# A nanobody against acyl-coenzyme A thioesterase 13

Target, acyl-coenzyme A thioesterase 13: MASSSMVSKIQQLGKMLSETKSFDRVLSKVRIVSAAKGKLSCELTVGEEHTNLGGTLHGGLTATIIDSVSTWAIVSAEHPPGVSTDLNISYMRPAKIGETVIIDAECLKVGKTLAFASVSLLNKDTGKLIAQGRHTKYIA

Starting nanobody: EVQLVESGGGLVQAGGSLRLSCAASGSISRLNWIGWYRQAPGKQRVVVASIIVNVITSYSNSVKGRFTISRDNAKNTVYLQMNSLKPEDTAVYYCWLKDAFIRNYWGQGTQVTVSS

Folding the sequences together gives this model.
Amino acid sequence: MASSSMVSKIQQLGKMLSETKSFDRVLSKVRIVSAAKGKLSCELTVGEEHTNLGGTLHGGLTATIIDSVSTWAIVSAEHPPGVSTDLNISYMRPAKIGETVIIDAECLKVGKTLAFASVSLLNKDTGKLIAQGRHTKYIA
Amino acid sequence: EVQLVESGGGLVQAGGSLRLSCAASGSISRLNWIGWYRQAPGKQRVVVASIIVNVITSYSNSVKGRFTISRDNAKNTVYLQMNSLKPEDTAVYYCWLKDAFIRNYWGQGTQVTVSS
């Protein structure tokens, strides 16, 4: 069973971000569903503030979600957030206002110098992929 | 330009307690990785406990359940509460910080000696 302590800790991180004036406040409505060492599942219900001009989840916000939530997964593995060296994203399907996106992140490996993580965004209702990305971070 | 100054070390009998303090000068981000290493005589410096992004605490197996790391952000200070001390805990304890640019900062160390 995933530790309730880890969920609480990652929720504290999310609260810090929602209370900031920085760009990261765009993630204020991302909700932590479960957390374990190196694994997170989050949700976002797409609101008007999350959309592009066409009324679907903004591709830039998708990138921000992948960037940040993968970093949260690395932190949940008790490793530093580091600095990004590569962020690779495939966009597959839209997400519309009112739809809920599942955000599944996993810390894949932490070496001496680099940490590797992945994130998948899925439509909660249909289970289909919305986007998927890989994030490589320099940690040493 | 962060300076770290440890205090609270000393001589204590086995089973006793000590609280180490690390006062930081300059700005410490909540996103920093900060904590404590120790170096026993003739050994390499090893991690004891740390706080990652002000949220995640991590402990070495040898101190879990006995040591507690905490942080007072208003005072720019990190603490290590050491309970149930053993002679094996004898070491120089160093405060350490890795900043958002992956730069490392070390304090000068404080001696902890646990007598049997």
């Amino acid at each position: 069973m995933a530790s309730s302590s880890m969920v609480s800790k990652i929720q504290q991180l999310g609260k810090m971000l929602s209370e900031t004036k920085s760009f990261d406040r765009v993630l204020s409505k991302v909700r932590i569903v479960s957390a374990a060492k190196g694994k997170l599942s989050c949700e976002l219900t797409v609101g008007e503030e999350h959309t592009n001009l066409g009324g679907t989840l903004h591709g830039g916000l998708t990138a921000t979600i992948i960037d940040s939530v993968s970093t949260w997964a690395i932190v949940s593995a008790e490793h530093p957030p580091g600095v990004s060296t590569d962020l690779n994203i495939s966009y597959m399907r839209p997400a519309k206002i009112g739809e809920t996106v599942i955000i599944d992140a996993e810390c894949l490996k932490v070496g001496k110098t680099l940490a590797f993580a992945s994130v998948s965004l899925l439509n909660k209702d249909t289970g289909k992929l919305i986007a998927q990305g890989r994030h490589t971070k320099y940690i040493a | 330009e962060v300076q770290l100054v440890e205090s609270g070390g000393g001589l204590v009998q086995a089973g006793g307690s000590l609280r180490l303090s690390c006062a930081a000068s300059g700005s410490i981000s909540r996103l920093n990785w900060i904590g404590w290493y120790r170096q026993a005589p003739g050994k390499q410096r090893v991690v004891v406990a740390s706080i990652i992004v002000n949220v995640i605490t991590s402990y070495s197996n040898s101190v879990k359940g006995r040591f507690t790391i905490s942080r007072d952000n208003a005072k720019n200070t990190v603490y290590l509460q050491m309970n149930s001390l053993k002679p094996e805990d004898t070491a120089v304890y160093y405060c350490w910080l890795k900043d958002a640019f992956i730069r490392n900062y070390w304090g000068q160390g404080t001696q902890v000696t646990v007598s049997s």

The site on the target includes helical residues from Met6 to Leu17, helical Val75, a loop from Glu78 to Gly82, strand residues Val83 and Tyr138, and the terminal Ile139 and Ala140. Numbering is sequential along each chain, with no antibody scheme, and every mutation is in the binder. All structures and binding effects here are computed, not measured, and may be mistaken.

## CDR2 and the target's helices

Mutant 1 combines I52L, V53I, T57S and I102N, and is predicted to bind far less strongly than the starting design. In that design, binder Ile52 rests on target Val75, Glu78 and His79, and binder Val53 on target Val75 and Pro81. Binder Thr57 only grazes the target, while Ile102 lies against target Gly82, Tyr138 and Ala140. The mutant has no reliable pose, so reshaped CDR2 packing and a polar amide in CDR3 are only possible causes.

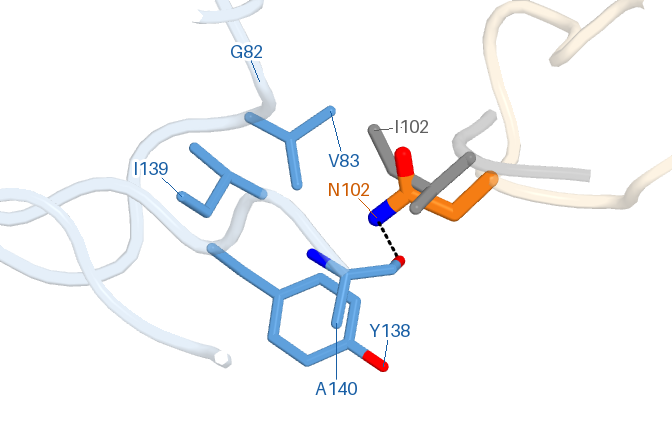
I102N near target Gly82, Tyr138 and Ala140, with the old side chain gray, the new one orange and target residues blue. Each close-up shows one of several predicted models, with close polar atoms joined by dashes; some don't hold up in repeat predictions, and the text doesn't count them.

Mutant 2, V53P with I56F, likely has a far worse interface than the start. Binder Ile56 originally fits against target Lys9, Val75 and Glu78. A phenyl ring may be too bulky there, and proline may distort CDR2, but no dependable pose is available to check either idea.

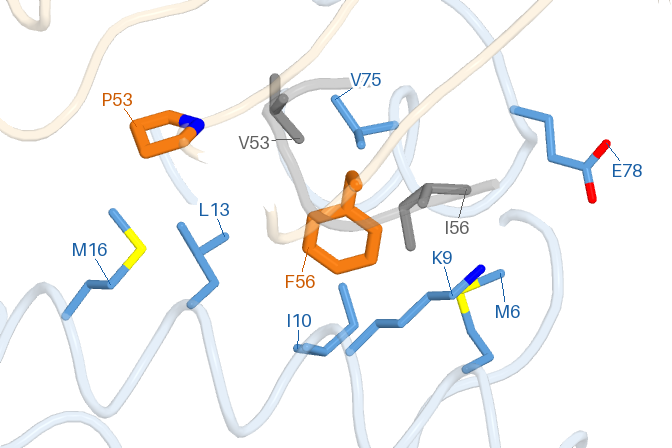
I56F and V53P near target Lys9, Leu13, Val75 and Glu78.

After R30H, V53P and V55T, the interface of mutant 3 is plausibly far less stable. Histidine shortens the binder side chain that lay on target Met16, and threonine puts a hydroxyl where binder Val55 met target Gln12. Proline again replaces binder Val53. The placement is too uncertain to separate these effects.

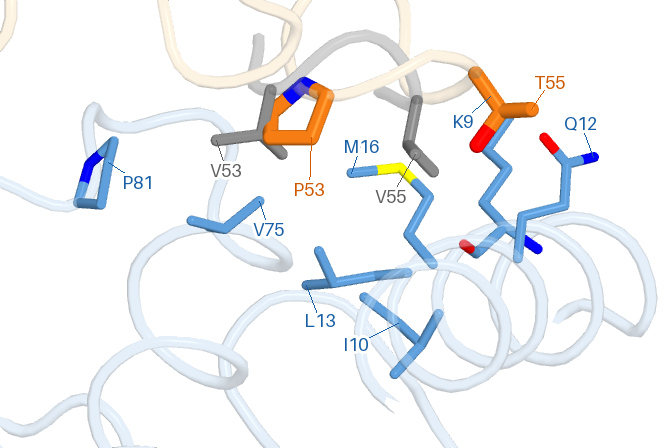
V53P and V55T, laid onto the earlier design's pose, near target Gln12, Val75 and Pro81.

In mutant 4, with V53A, V55I and I56F, predicted recognition of the target is poorer. The binder loses bulk facing target Val75 and Pro81 and gains it facing target Gln12 and Lys9. No convincing pose emerges. Both mutants with binder Phe56 lose ground, which casts suspicion on the ring without isolating it.

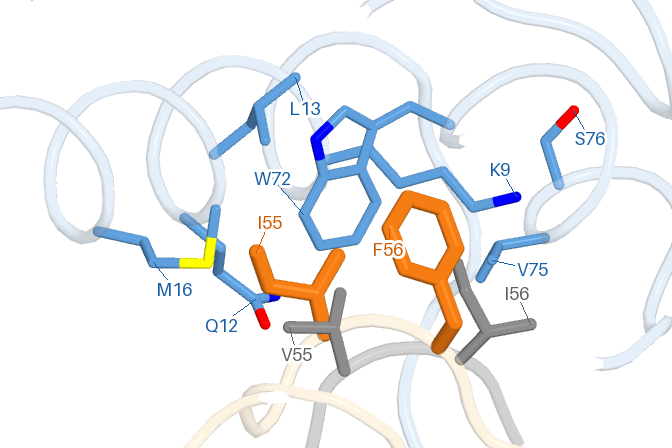
I56F and V55I near target Lys9, Gln12 and Val75.

## The interface rim and target Pro81

Mutant 5 carries I34L, T57P and F101S, and seems in the model to bind far less strongly. Binder Ile34 and Phe101 have no consistent target contact to lose, and Thr57 only brushes target Lys9 and Glu78, so contacts do not explain the result. The pose becomes uncertain, perhaps because proline removes a backbone NH and strains CDR2.

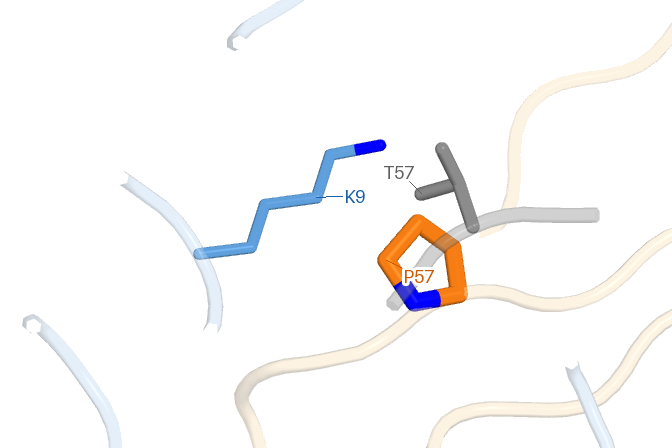
T57P beside target Lys9.

Mutant 6, with V53A, S58K and A100M, likely has a better interface than the start. Binder Ala53 keeps its contact with target Val75 but gives up Pro81. Binder Met100 now lies on that proline, whereas Ala100 only grazed target Val83. A flexible, nonpolar methionine suits a proline ring and may account for the gain, though it is not tested alone. Binder Lys58 loses the hydrogen bond from Ser58 to target Glu78 and scarcely reaches that residue. All three mutations are carried forward.

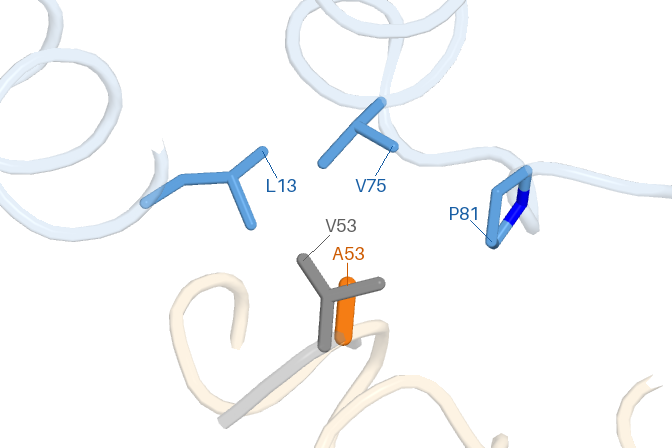
V53A near target Leu13, Val75 and Pro81.

After I28V, I34M, T57E and F101I, the interface of mutant 7 is plausibly more stable than that of mutant 6. Binder positions 28 and 34 make no steady target contact before or after, and position 101 loses a faint one with target Val83. Binder Glu57 just reaches target Lys9, an attractive charge pairing but no established salt bridge. Elsewhere, binder Leu31 settles on target Pro81, and binder Arg30 moves from target Met16 to Thr20. The benefit may therefore be indirect, through the seating of CDR1. This becomes the best design so far.

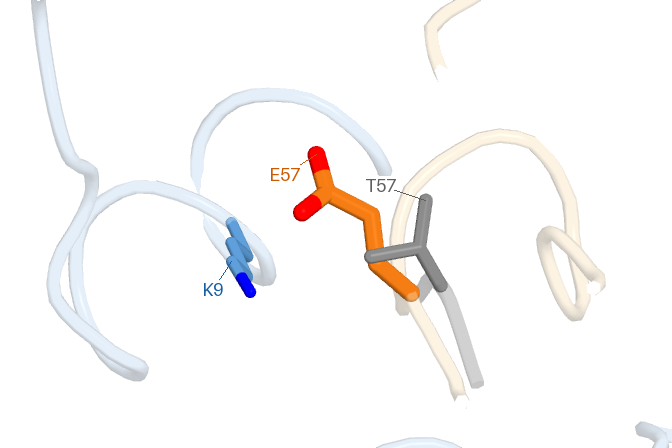
T57E beside target Lys9.

## CDR1 and CDR2 around target Met16 and Val75

In mutant 8, with R30Y, L31F, N54D and I102Y, predicted recognition is far poorer than in mutant 7. Aromatic rings replace binder side chains that lay on target Thr20, on Pro81, and along Tyr138 to Ala140. Aspartate also puts a charge where binder Asn54 met the nonpolar target Met16. Crowding or charge burial could be responsible, but the pose is unresolved.

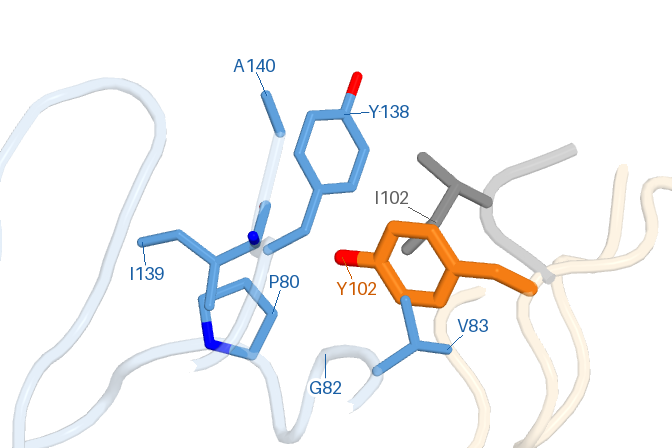
I102Y near target Gly82, Tyr138, Ile139 and Ala140.

Mutant 9, L31Y with A53H, appears to bind far less strongly in the prediction. Binder Leu31 and Ala53 present aliphatic surfaces to target Pro81 and Val75. Both replacements are larger and partly polar, and may not fit this nonpolar patch. The model finds no trustworthy placement.

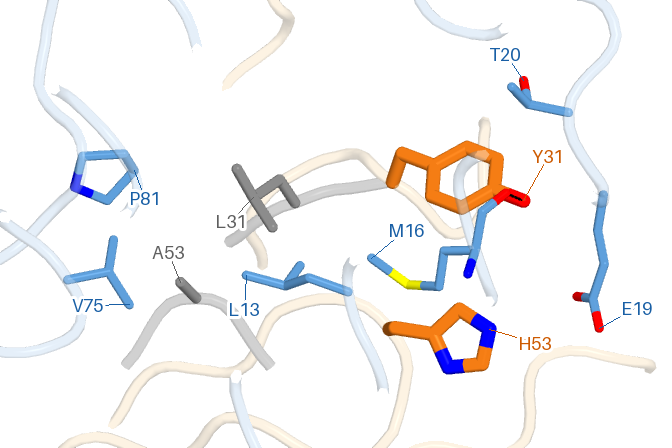
L31Y and A53H near target Leu13, Met16, Val75 and Pro81.

Mutant 10, with L31F, I52N and A53I, likely has a far worse interface and lacks a dependable pose. Asparagine removes the hydrocarbon surface that binder Ile52 lays against target Glu78 and His79. The other mutations add bulk beside target Pro81 and Val75. Since they are nonpolar, hydrophobicity alone may not be enough here.

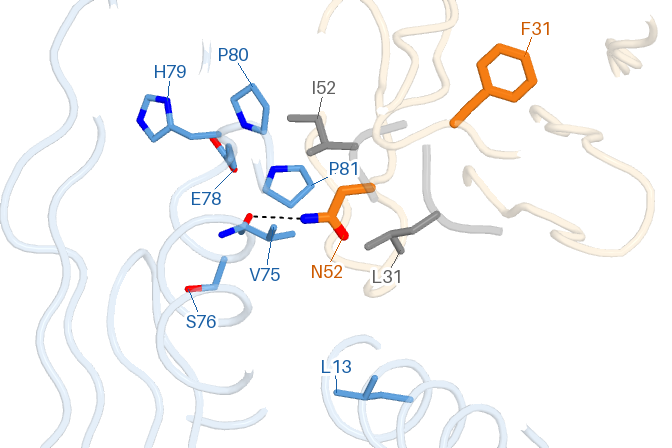
I52N and L31F near target Val75, Glu78, His79 and Pro81.

After I52D, I56D and I102M, the interface of mutant 11 is plausibly far less stable. Both CDR2 isoleucines lie against target Glu78, and binder Ile56 also contacts target Met6, Lys9 and Val75. Two aspartates would sacrifice that packing and could repel the glutamate. With the pose uncertain, the effect of binder Met102 near the target's terminus cannot be read.

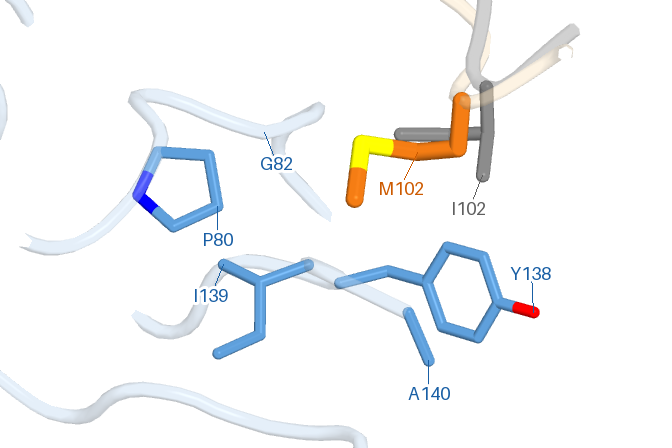
I102M, laid onto the earlier design's pose, near target Tyr138, Ile139 and Ala140.

## The target's Glu78 loop and terminus

In mutant 12, with W33M, I52L and I102A, predicted recognition is poorer. Binder Met33 keeps the contact that Trp33 had with target Pro80, but the pose shifts. Binder Leu52 sits on target Val75 and Pro81 instead of Glu78 and His79, and binder Ala102 only skims target Val83 and Ala140, giving up Tyr138 and Ile139.

Binder Arg30 trades target Thr20 for a salt bridge with Glu19, binder Leu31 moves from target Pro81 to Met16, and binder Ala53 leaves target Val75. The new contacts apparently do not make up for those lost.

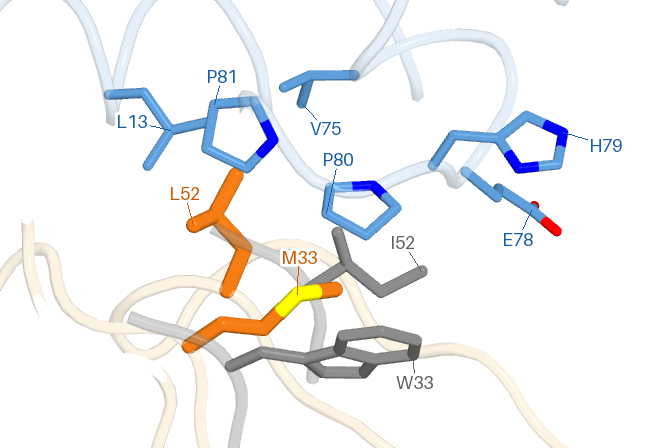
I52L and W33M near target Val75, His79, Pro80 and Pro81.

Mutant 13, with I52L, A53Y and I102T, is expected to bind far less strongly than mutant 7. Tyrosine puts a large ring where binder Ala53 meets target Val75, and threonine brings a hydroxyl toward target Tyr138 to Ala140. No reliable pose results. All three mutants with binder Leu52 fare worse, hinting that isoleucine's branching matters, though each has other mutations.

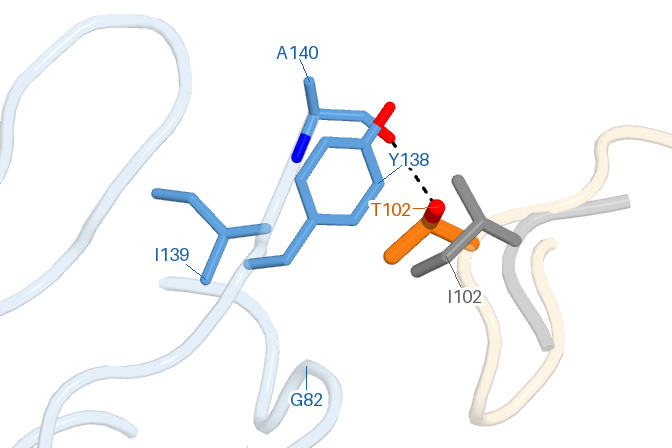
I102T near target Gly82, Tyr138, Ile139 and Ala140.

Mutant 14, N54G with I102A, likely has a better interface than mutant 7. Binder Gly54 gives up target Met16 and only brushes Gln12, while binder Arg30 returns from target Thr20 to Met16. Binder Ala102 keeps only target Ala140 of its three partners, binder Ile101 gains target Val83, and binder Ala53 loses target Val75. The smaller residues may let their neighbours settle better. I102A also occurs in the weaker mutant 12, so its value is unproven and may depend on context. Both mutations are carried forward.

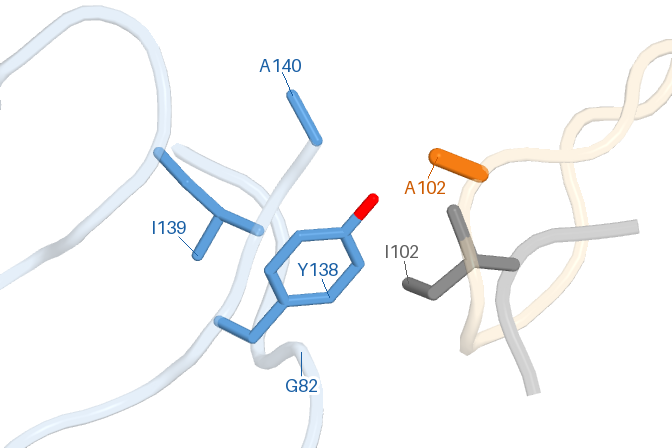
I102A near target Gly82, Tyr138, Ile139 and Ala140.

After K58N and M100S, the interface of mutant 15 is plausibly far less stable than that of mutant 14. Binder position 58 makes only marginal contact with target Glu78 either way. Binder Met100 covers target Pro81 and Gly82, whereas the short, polar Ser100 merely grazes Gly82 and Val83. A new hydrogen bond from binder Lys98 to the backbone of target Ala140 does not rescue the design. Losing the methionine's packing is the likelier cause, consistent with mutant 6, although position 58 changes in both.

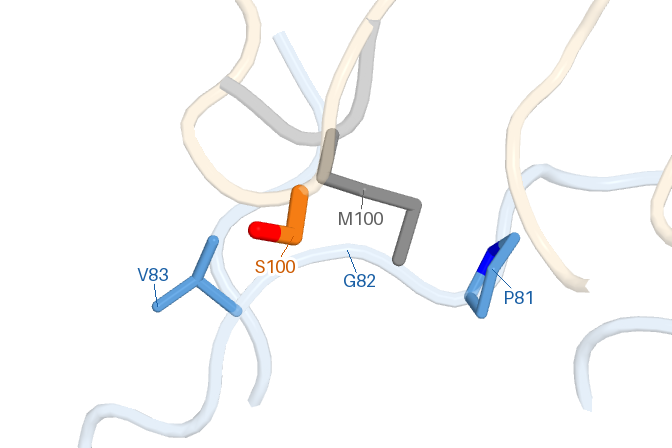
M100S near target Pro81, Gly82 and Val83.

## What the predictions favor

Mutant 14 is the best design overall, carrying I28V, I34M, V53A, N54G, T57E, S58K, A100M, F101I and I102A. It is predicted to bind far better than the start, with moderate confidence in the modelled interface.

Final nanobody: EVQLVESGGGLVQAGGSLRLSCAASGSVSRLNWMGWYRQAPGKQRVVVASIIAGVIEKYSNSVKGRFTISRDNAKNTVYLQMNSLKPEDTAVYYCWLKDMIARNYWGQGTQVTVSS

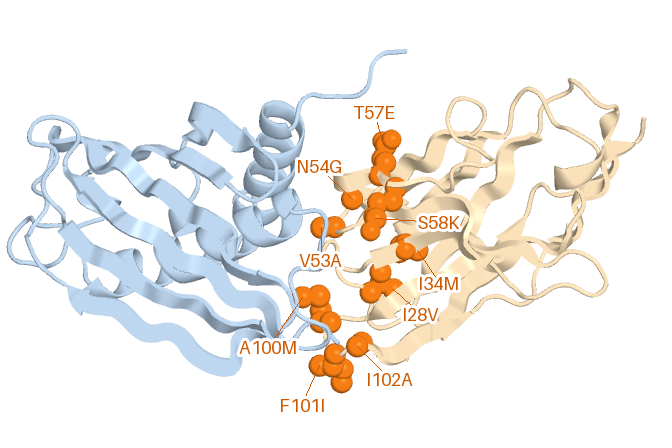
The final complex, with the target pale blue, the binder pale orange and side chains that differ from the start as orange spheres.

The predictions favor close, mostly nonpolar packing on this target. In CDR2, binder Ile52 lies on target Glu78 and His79, Val55 on target Gln12 and Leu13, and Ile56 on target Met6, Lys9, Val75 and Glu78. Around the target's prolines, they favor binder Trp33 on Pro80, Leu31 on Pro81 and Leu17, and a long nonpolar side chain such as Met100 across Pro81 and Gly82. Binder Arg30 and framework Asn73 cover target Met16, while binder Ile101 and Ala102 meet target Val83 and Ala140. Small residues seem to suit binder positions 53 and 54.

The changes to avoid appear to be aromatic rings at binder positions 31, 53, 56 and 102, proline at 53 or 57, polar or acidic replacements for the CDR2 isoleucines, and a short polar residue at 100. Every mutant carries several mutations, so these preferences are inferences from combinations.